The starting design is a 117-residue nanobody that sits against helices of RNA polymerase subunit sigma-24 from Bacillales. All structures and binding changes described here are computational predictions, not laboratory observations.

Target: MTRLEKFIYDHGDELLRLAYTYVKNKQAAEDIVQDVLLKAFEKQSLFREEATYRTYLYRMTINRSYDYLRSWHYKNTTMGEKIQHLFGRSTEQDIVTKSENRLLAQAVLSLPLKYREVIVLTYYLDYSSEEIGMLLNCSSATVRTRLARGRKKLKLVLKEDGFDGTIENGY

Starting design: QWQLVESGGGLVQAGGSLRLSCTASGFTVSSVMTGWYRQTAGNEREWVAFINSTGNIVYADSVKGRFTISRDNAKNTVYLQMNSLKPEDTAVYYCAALHYSPFRISWGQGTPVTVSS

A model of the two together, with the target as the first chain:
Amino acid sequence: MTRLEKFIYDHGDELLRLAYTYVKNKQAAEDIVQDVLLKAFEKQSLFREEATYRTYLYRMTINRSYDYLRSWHYKNTTMGEKIQHLFGRSTEQDIVTKSENRLLAQAVLSLPLKYREVIVLTYYLDYSSEEIGMLLNCSSATVRTRLARGRKKLKLVLKEDGFDGTIENGY
Amino acid sequence: QWQLVESGGGLVQAGGSLRLSCTASGFTVSSVMTGWYRQTAGNEREWVAFINSTGNIVYADSVKGRFTISRDNAKNTVYLQMNSLKPEDTAVYYCAALHYSPFRISWGQGTPVTVSS
Repeated sequence: MTRLEKFIYDHGDELLRLAYTYVKNKQAAEDIVQDVLLKAFEKQSLFREEATYRTYLYRMTINRSYDYLRSWHYKNTTMGEKIQHLFGRSTEQDIVTKSENRLLAQAVLSLPLKYREVIVLTYYLDYSSEEIGMLLNCSSATVRTRLARGRKKLKLVLKEDGFDGTIENGY
Repeated sequence: QWQLVESGGGLVQAGGSLRLSCTASGFTVSSVMTGWYRQTAGNEREWVAFINSTGNIVYADSVKGRFTISRDNAKNTVYLQMNSLKPEDTAVYYCAALHYSPFRISWGQGTPVTVSS
């Protein structure tokens, strides 16, 4: 098995979750990931280090997702699709109540894109602010500011939806 | 259950042509990335060609210009047209599909292709 195939087995769900964060449409997210993976097969001989091709795949996924939003945002609306599948779906290991996971996922995906992308990258995909800055082509200080503002807005949304859970201040 | 069944392999002289078929059941070929790998004795499988859900195609450098992948959605079938065959193309050819839920590669049983000089 090639290094790229192993990456796909290990991290494919992360690519899909990342695309879905942007497009909020299962079919569109799958199509984006398929285009990314097809390009990665074509280019796999160019990658010498895992960190280099991880950055390449995630950056391409983000860029393709933004391209989709520019193209489809003006032509039609797919924003009404249910969004619970990404955050309630894991490979097999998460033990989370279905209704809590759904409410939190809905709240995160309701946020403006600039906030939800950094929240998802930080808390669900476990990236540092420095890594997110590289992926989004902005400073880590900007990422931290967006995280702080995003958490504040998320608390308000959860309170309005009657969610009684408190977001911990463990930064 | 996801299944892939290959057919069309055999013995052919160098310069000849073969068409491989791969029929899927349990999923729709147009919803996933589907394609072909090949394996020579004692070596790892190597990718040959892929077609994805949006109809985009890639070929390995060793087969560009000689092989063509196509898809018939009504028959749920993917094809590999192999032209200008060389002895180096001798391998077992596997159909493969990359699934999303979960991320997994499913494989066919393989169809042997022998290209004689």

Numbering runs sequentially along each chain, not by an antibody scheme. The binder's CDR2 loop hydrogen-bonds to target Asp31, Gln34 and Asp35. Binder Met33, Trp47, Phe50 and Val58 together cover target Leu37, Leu38, Phe41 and Glu42, while Phe103 in CDR3 lies against target Ile8, Gly12, Asp13 and Leu16. Each mutant is compared with the parent sequence, the best design so far.

## Mutant 1: V58Y and F103S

For binding to the target, V58Y with F103S is predicted to be very harmful. No reliable pose emerges, so the new contacts are unknown. Serine probably cannot replace the Phe103 ring, though tyrosine might also crowd target Leu38 and Glu42.

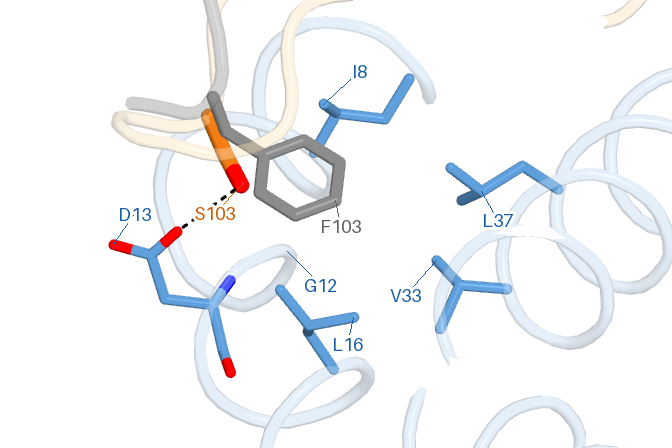
F103S near target Ile8, Gly12 and Leu16, with the old side chain gray, the new one orange and target residues blue. These views use one predicted model apiece and draw its polar contacts as dashes; a bond that most other predictions lack is treated as absent in the text.

## Mutant 2: Y100F and R104Q

Predicted binding after Y100F and R104Q in CDR3 is improved. Without its hydroxyl, binder residue 100 gives up a hydrogen bond to target Gln34 but extends its packing to Glu30 and Val33. Binder Gln104 grazes target Tyr9, whereas arginine had no lasting contact. The broader packing may explain the gain, and both mutations enter the parent sequence.

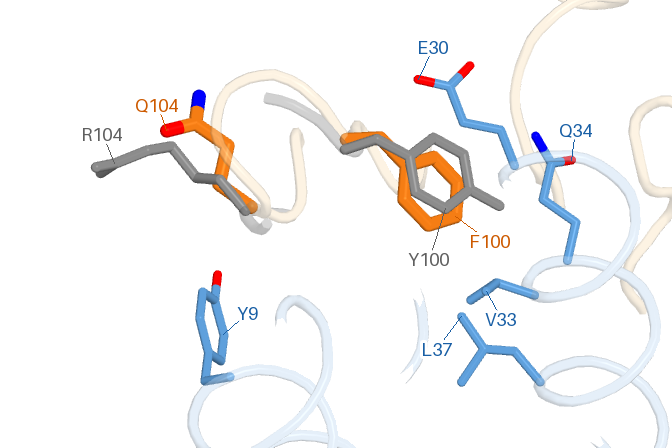
Y100F and R104Q with target Tyr9, Glu30, Val33 and Gln34.

## Mutant 3: S31A and N52S

With S31A and N52S in place, modelled binding is about the same as for the parent sequence, which is retained. Both binder positions lose hydrogen bonds to target Gln34, but Ser52 still reaches target Asp35 and Leu38. The lost bonds appear dispensable here.

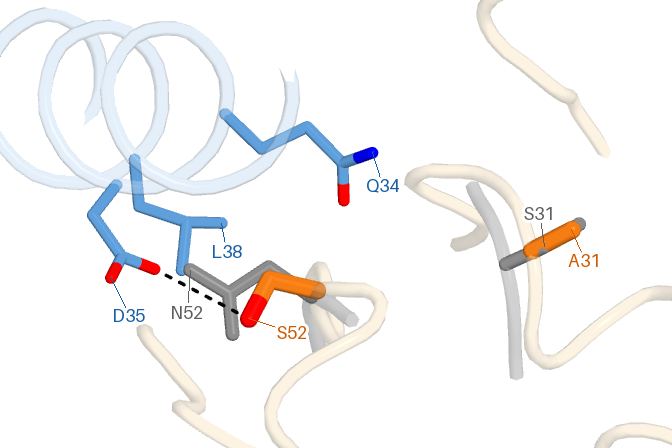
N52S and S31A with target Gln34, Asp35 and Leu38.

## Mutant 4: S53H and T54D

In computed binding, the S53H and T54D mutant is unchanged. Binder Asp54 lets go of target Asp31 and Asp35, as like charges might, and binder Asn56 also loses its bond to Asp35. The new histidine bonds to that aspartate instead, perhaps compensating.

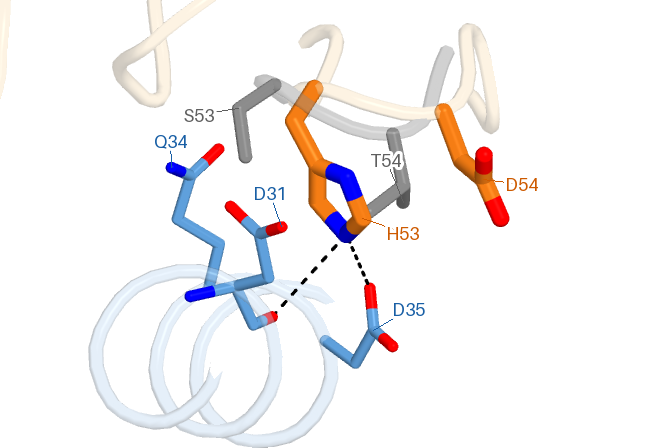
S53H and T54D with target Asp31, Gln34 and Asp35.

## Mutant 5: S53T and V58L

S53T with V58L is predicted to harm binding. Binder Leu58 adds contact with target Phe41, but binder residues 53 and 31 lose their hydrogen bonds to target Gln34. Threonine's extra methyl may disturb this polar cluster, although leucine could share the blame.

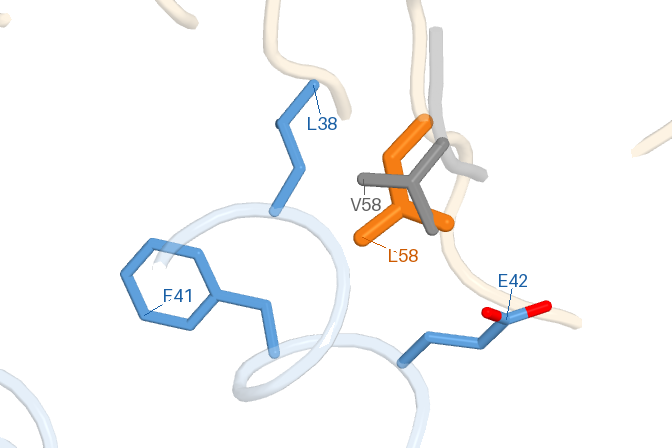
V58L with target Leu38, Phe41 and Glu42.

## Mutant 6: L98F and I105S

After L98F and I105S in CDR3, binding is expected to be unchanged. Serine abandons the contacts isoleucine made with target Glu5 and Tyr9. Binder residue 98, previously in only glancing contact, now rests against target Glu5, which may offset the loss.

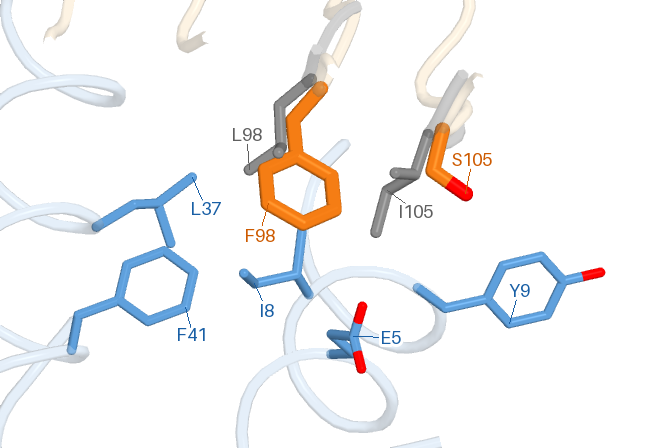
L98F and I105S with target Glu5, Ile8 and Tyr9.

## Mutant 7: M33S and Q104L

With M33S and Q104L, predicted binding is weaker than for the parent sequence. In CDR1, serine adds a hydrogen bond to target Gln34 but loses methionine's packing against Leu37, Leu38 and Phe41. Binder Ser31 and Ser53 also lose their bonds to that glutamine. Since binder residue 104 still only brushes target Tyr9, lost hydrophobic cover is the likelier cause.

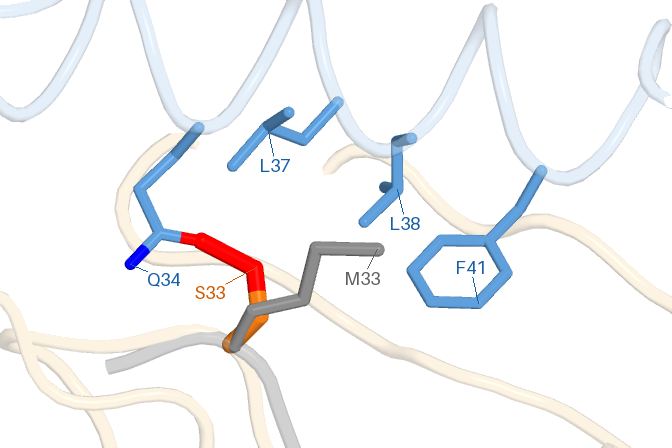
M33S with target Gln34, Leu37, Leu38 and Phe41.

## Mutant 8: N52F and P102N

In modelled binding, the N52F and P102N mutant is severely impaired. Phenylalanine cannot make asparagine's hydrogen bonds to target Gln34 and Asp35. Its bulk may also displace CDR1, which loses backbone bonds to target Gln34 and contact with Leu37. Binder Asn102 only skims target Tyr9, and proline had no regular contact.

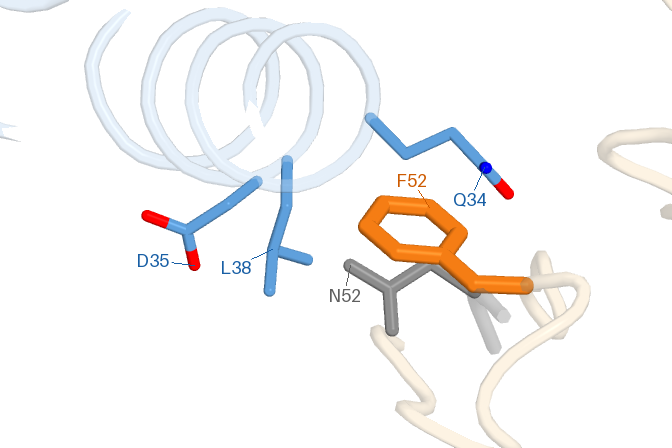
N52F with target Gln34, Asp35 and Leu38.

## Mutant 9: S31T and F50L

For binding, S31T with F50L is predicted to be inconsequential. Binder Thr31 preserves the backbone bond to target Gln34. Binder Leu50 still meets target Phe41 and adds Leu38, suggesting that this position needs no aromatic ring.

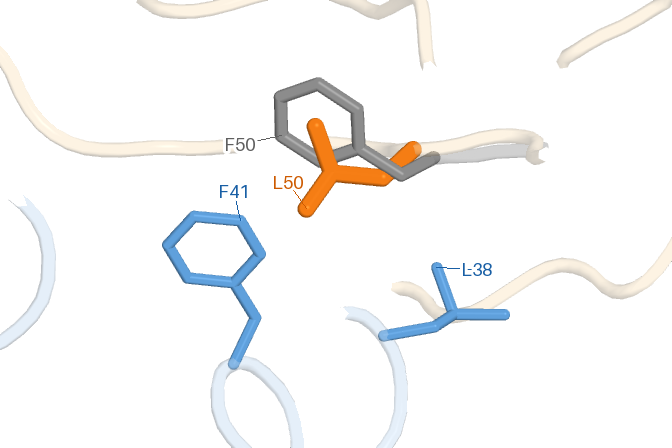
F50L with target Leu38 and Phe41.

## Mutant 10: S53H and T54A

Computed binding after S53H and T54A is unchanged. Again binder His53 picks up target Asp35 while binder residues 54 and 56 release it. Alanine and aspartate fare alike, so threonine seems expendable when histidine is its neighbor.

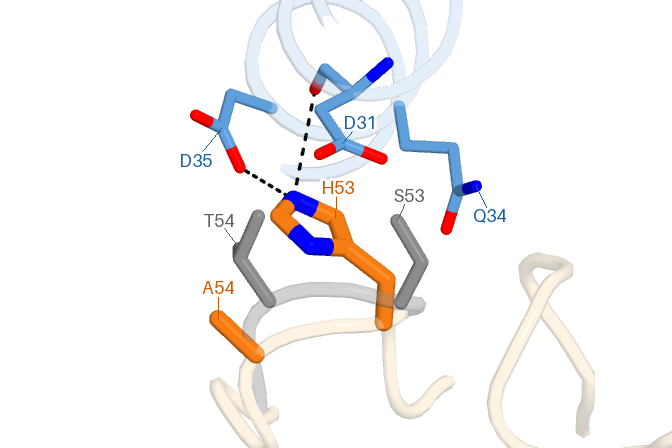
S53H and T54A with target Asp31, Gln34 and Asp35.

## Mutant 11: F103W and Q104G

With F103W and Q104G in place, predicted binding roughly matches that of the parent sequence. Tryptophan keeps the current contacts with target Ile8, Gly12 and Leu37, adding Leu16 and a hydrogen bond to Asp13. Glycine loses a faint touch on target Tyr9. The larger ring appears to fit, but the pair brings no clear gain.

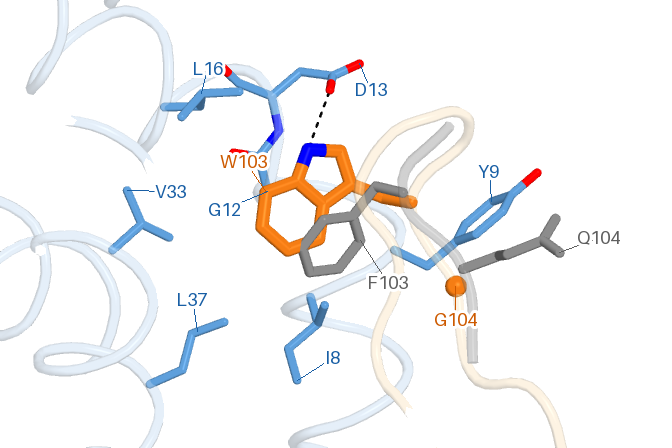
F103W and Q104G with target Ile8, Tyr9, Asp13 and Leu16.

## Mutant 12: N52V and I105F

In predicted binding, the N52V and I105F mutant is improved, and it becomes the parent sequence. Binder Val52 sheds asparagine's hydrogen bonds but stays against target Gln34 and Leu38. Binder Phe105 retains contact with target Glu5 and a backbone bond to Tyr9, while losing its packing on that tyrosine. A compact nonpolar group may suit target Leu38, but the contacts do not clearly explain the gain.

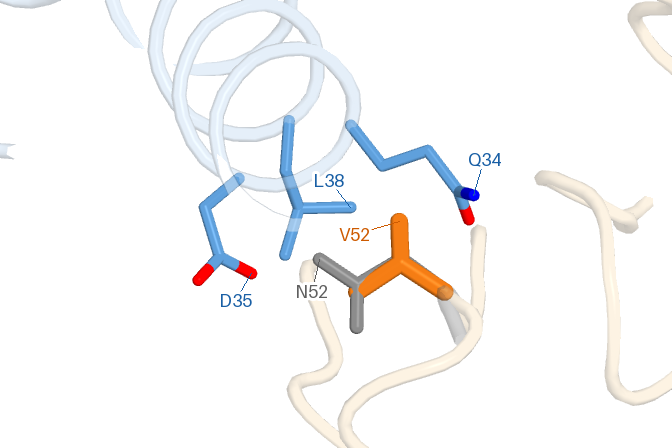
N52V with target Gln34, Asp35 and Leu38.

## Mutant 13: V52Y and F103I

V52Y with F103I is computed to be very harmful to binding. Binder Tyr52 bonds to target Asp35, but the nanobody shifts and CDR1 loses its backbone bonds to target Gln34. Binder Ile103 no longer reaches target Asp13 or Val33. Crowding at one site and underfilling at the other could both contribute.

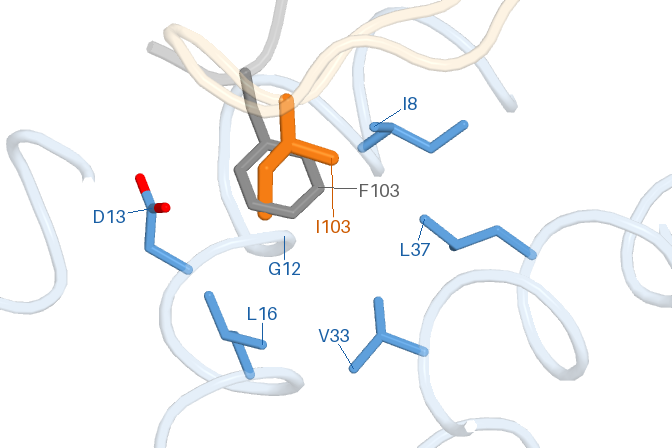
F103I with target Ile8, Asp13, Leu16 and Val33.

## Mutant 14: F50L and F100L

Modelled binding after F50L and F100L is improved, and both are carried forward. The leucines keep the rings' partners: target Phe41 for binder position 50, and target Glu30 and Gln34 for position 100. Contacts alone therefore offer no explanation. The neutral result of mutant 9 hints that Leu100 matters more, without isolating it.

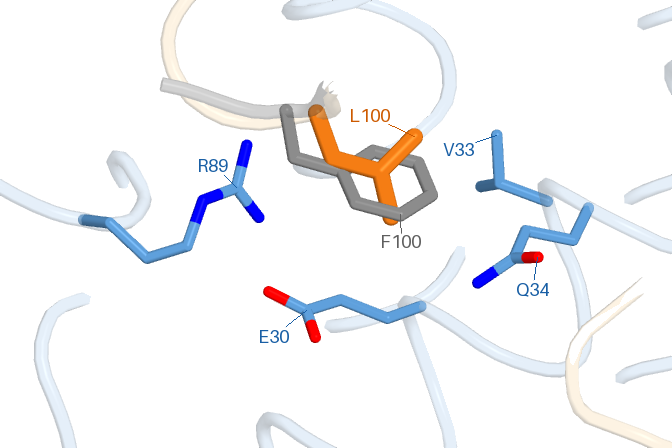
F100L with target Glu30, Val33, Gln34 and Arg89.

## Mutant 15: V52Q and S53T

With V52Q and S53T, expected binding is far weaker than for the parent sequence. Binder Gln52 holds target Leu38 but loses Gln34, and binder Thr53 forfeits serine's hydrogen bonds to target Asp31 and Gln34. Binder Ser31 and Thr54 lose their bonds too, suggesting that the larger side chains unsettle the whole cluster.

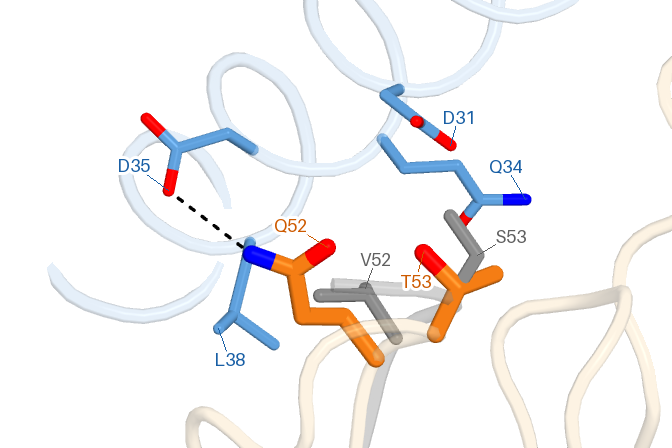
V52Q and S53T with target Asp31, Gln34, Asp35 and Leu38.

## Mutant 16: L50F and L100Y

L50F with L100Y, restoring two starting residues, is predicted to harm binding. Binder Phe50 still meets target Phe41, and binder Tyr100 regains its hydrogen bond to target Gln34, while binder Thr54 loses packing against target Asp35. The restored bond apparently does not make up for replacing the leucines.

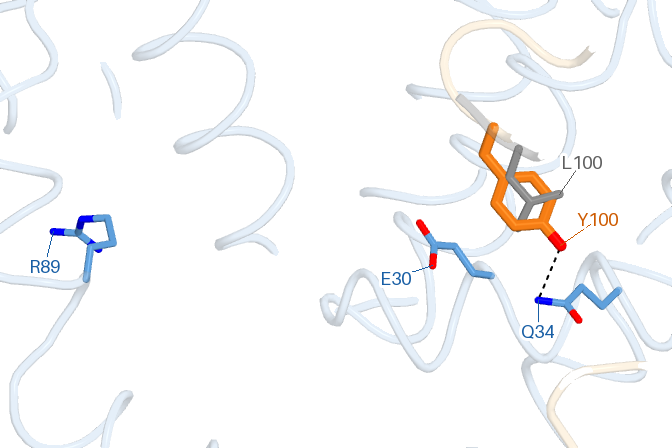
L100Y with target Glu30, Gln34 and Arg89.

## What this target wants

The best design is mutant 14, which carries F50L, N52V, Y100L, R104Q and I105F relative to the start. It is predicted to bind far better than the starting design, with a confidently modelled interface.

Final design: QWQLVESGGGLVQAGGSLRLSCTASGFTVSSVMTGWYRQTAGNEREWVALIVSTGNIVYADSVKGRFTISRDNAKNTVYLQMNSLKPEDTAVYYCAALHLSPFQFSWGQGTPVTVSS

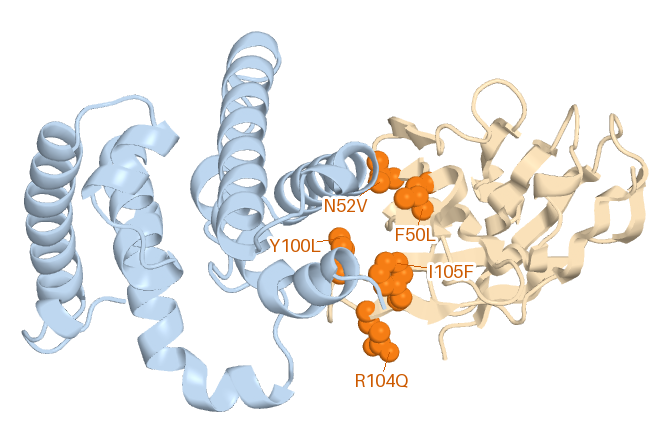
The final complex, with the target pale blue, the binder pale orange and side chains that differ from the start as orange spheres.

The predictions favor hydrophobic cover on two target patches. Binder Met33, Trp47, Leu50 and Val58 cover the surface around target Leu37, Leu38 and Phe41, while an aromatic residue at binder position 103 covers the one around target Ile8, Gly12 and Leu16. Alongside them, binder Ser53, Thr54, Asn56 and the CDR1 backbone supply hydrogen bonds to target Asp31, Gln34 and Asp35.

On the binder, the predictions also favor compact valine at 52 paired with phenylalanine at 105, and leucines at 50 and 100. They argue against phenylalanine, tyrosine or glutamine at 52, threonine at 53, serine at 33 and loss of the ring at 103. Because the mutations come in pairs, each single-position preference remains an inference. Overall, the predictions favor side chains that fit without disturbing the bonds around target Gln34 over those that merely add a hydrogen bond.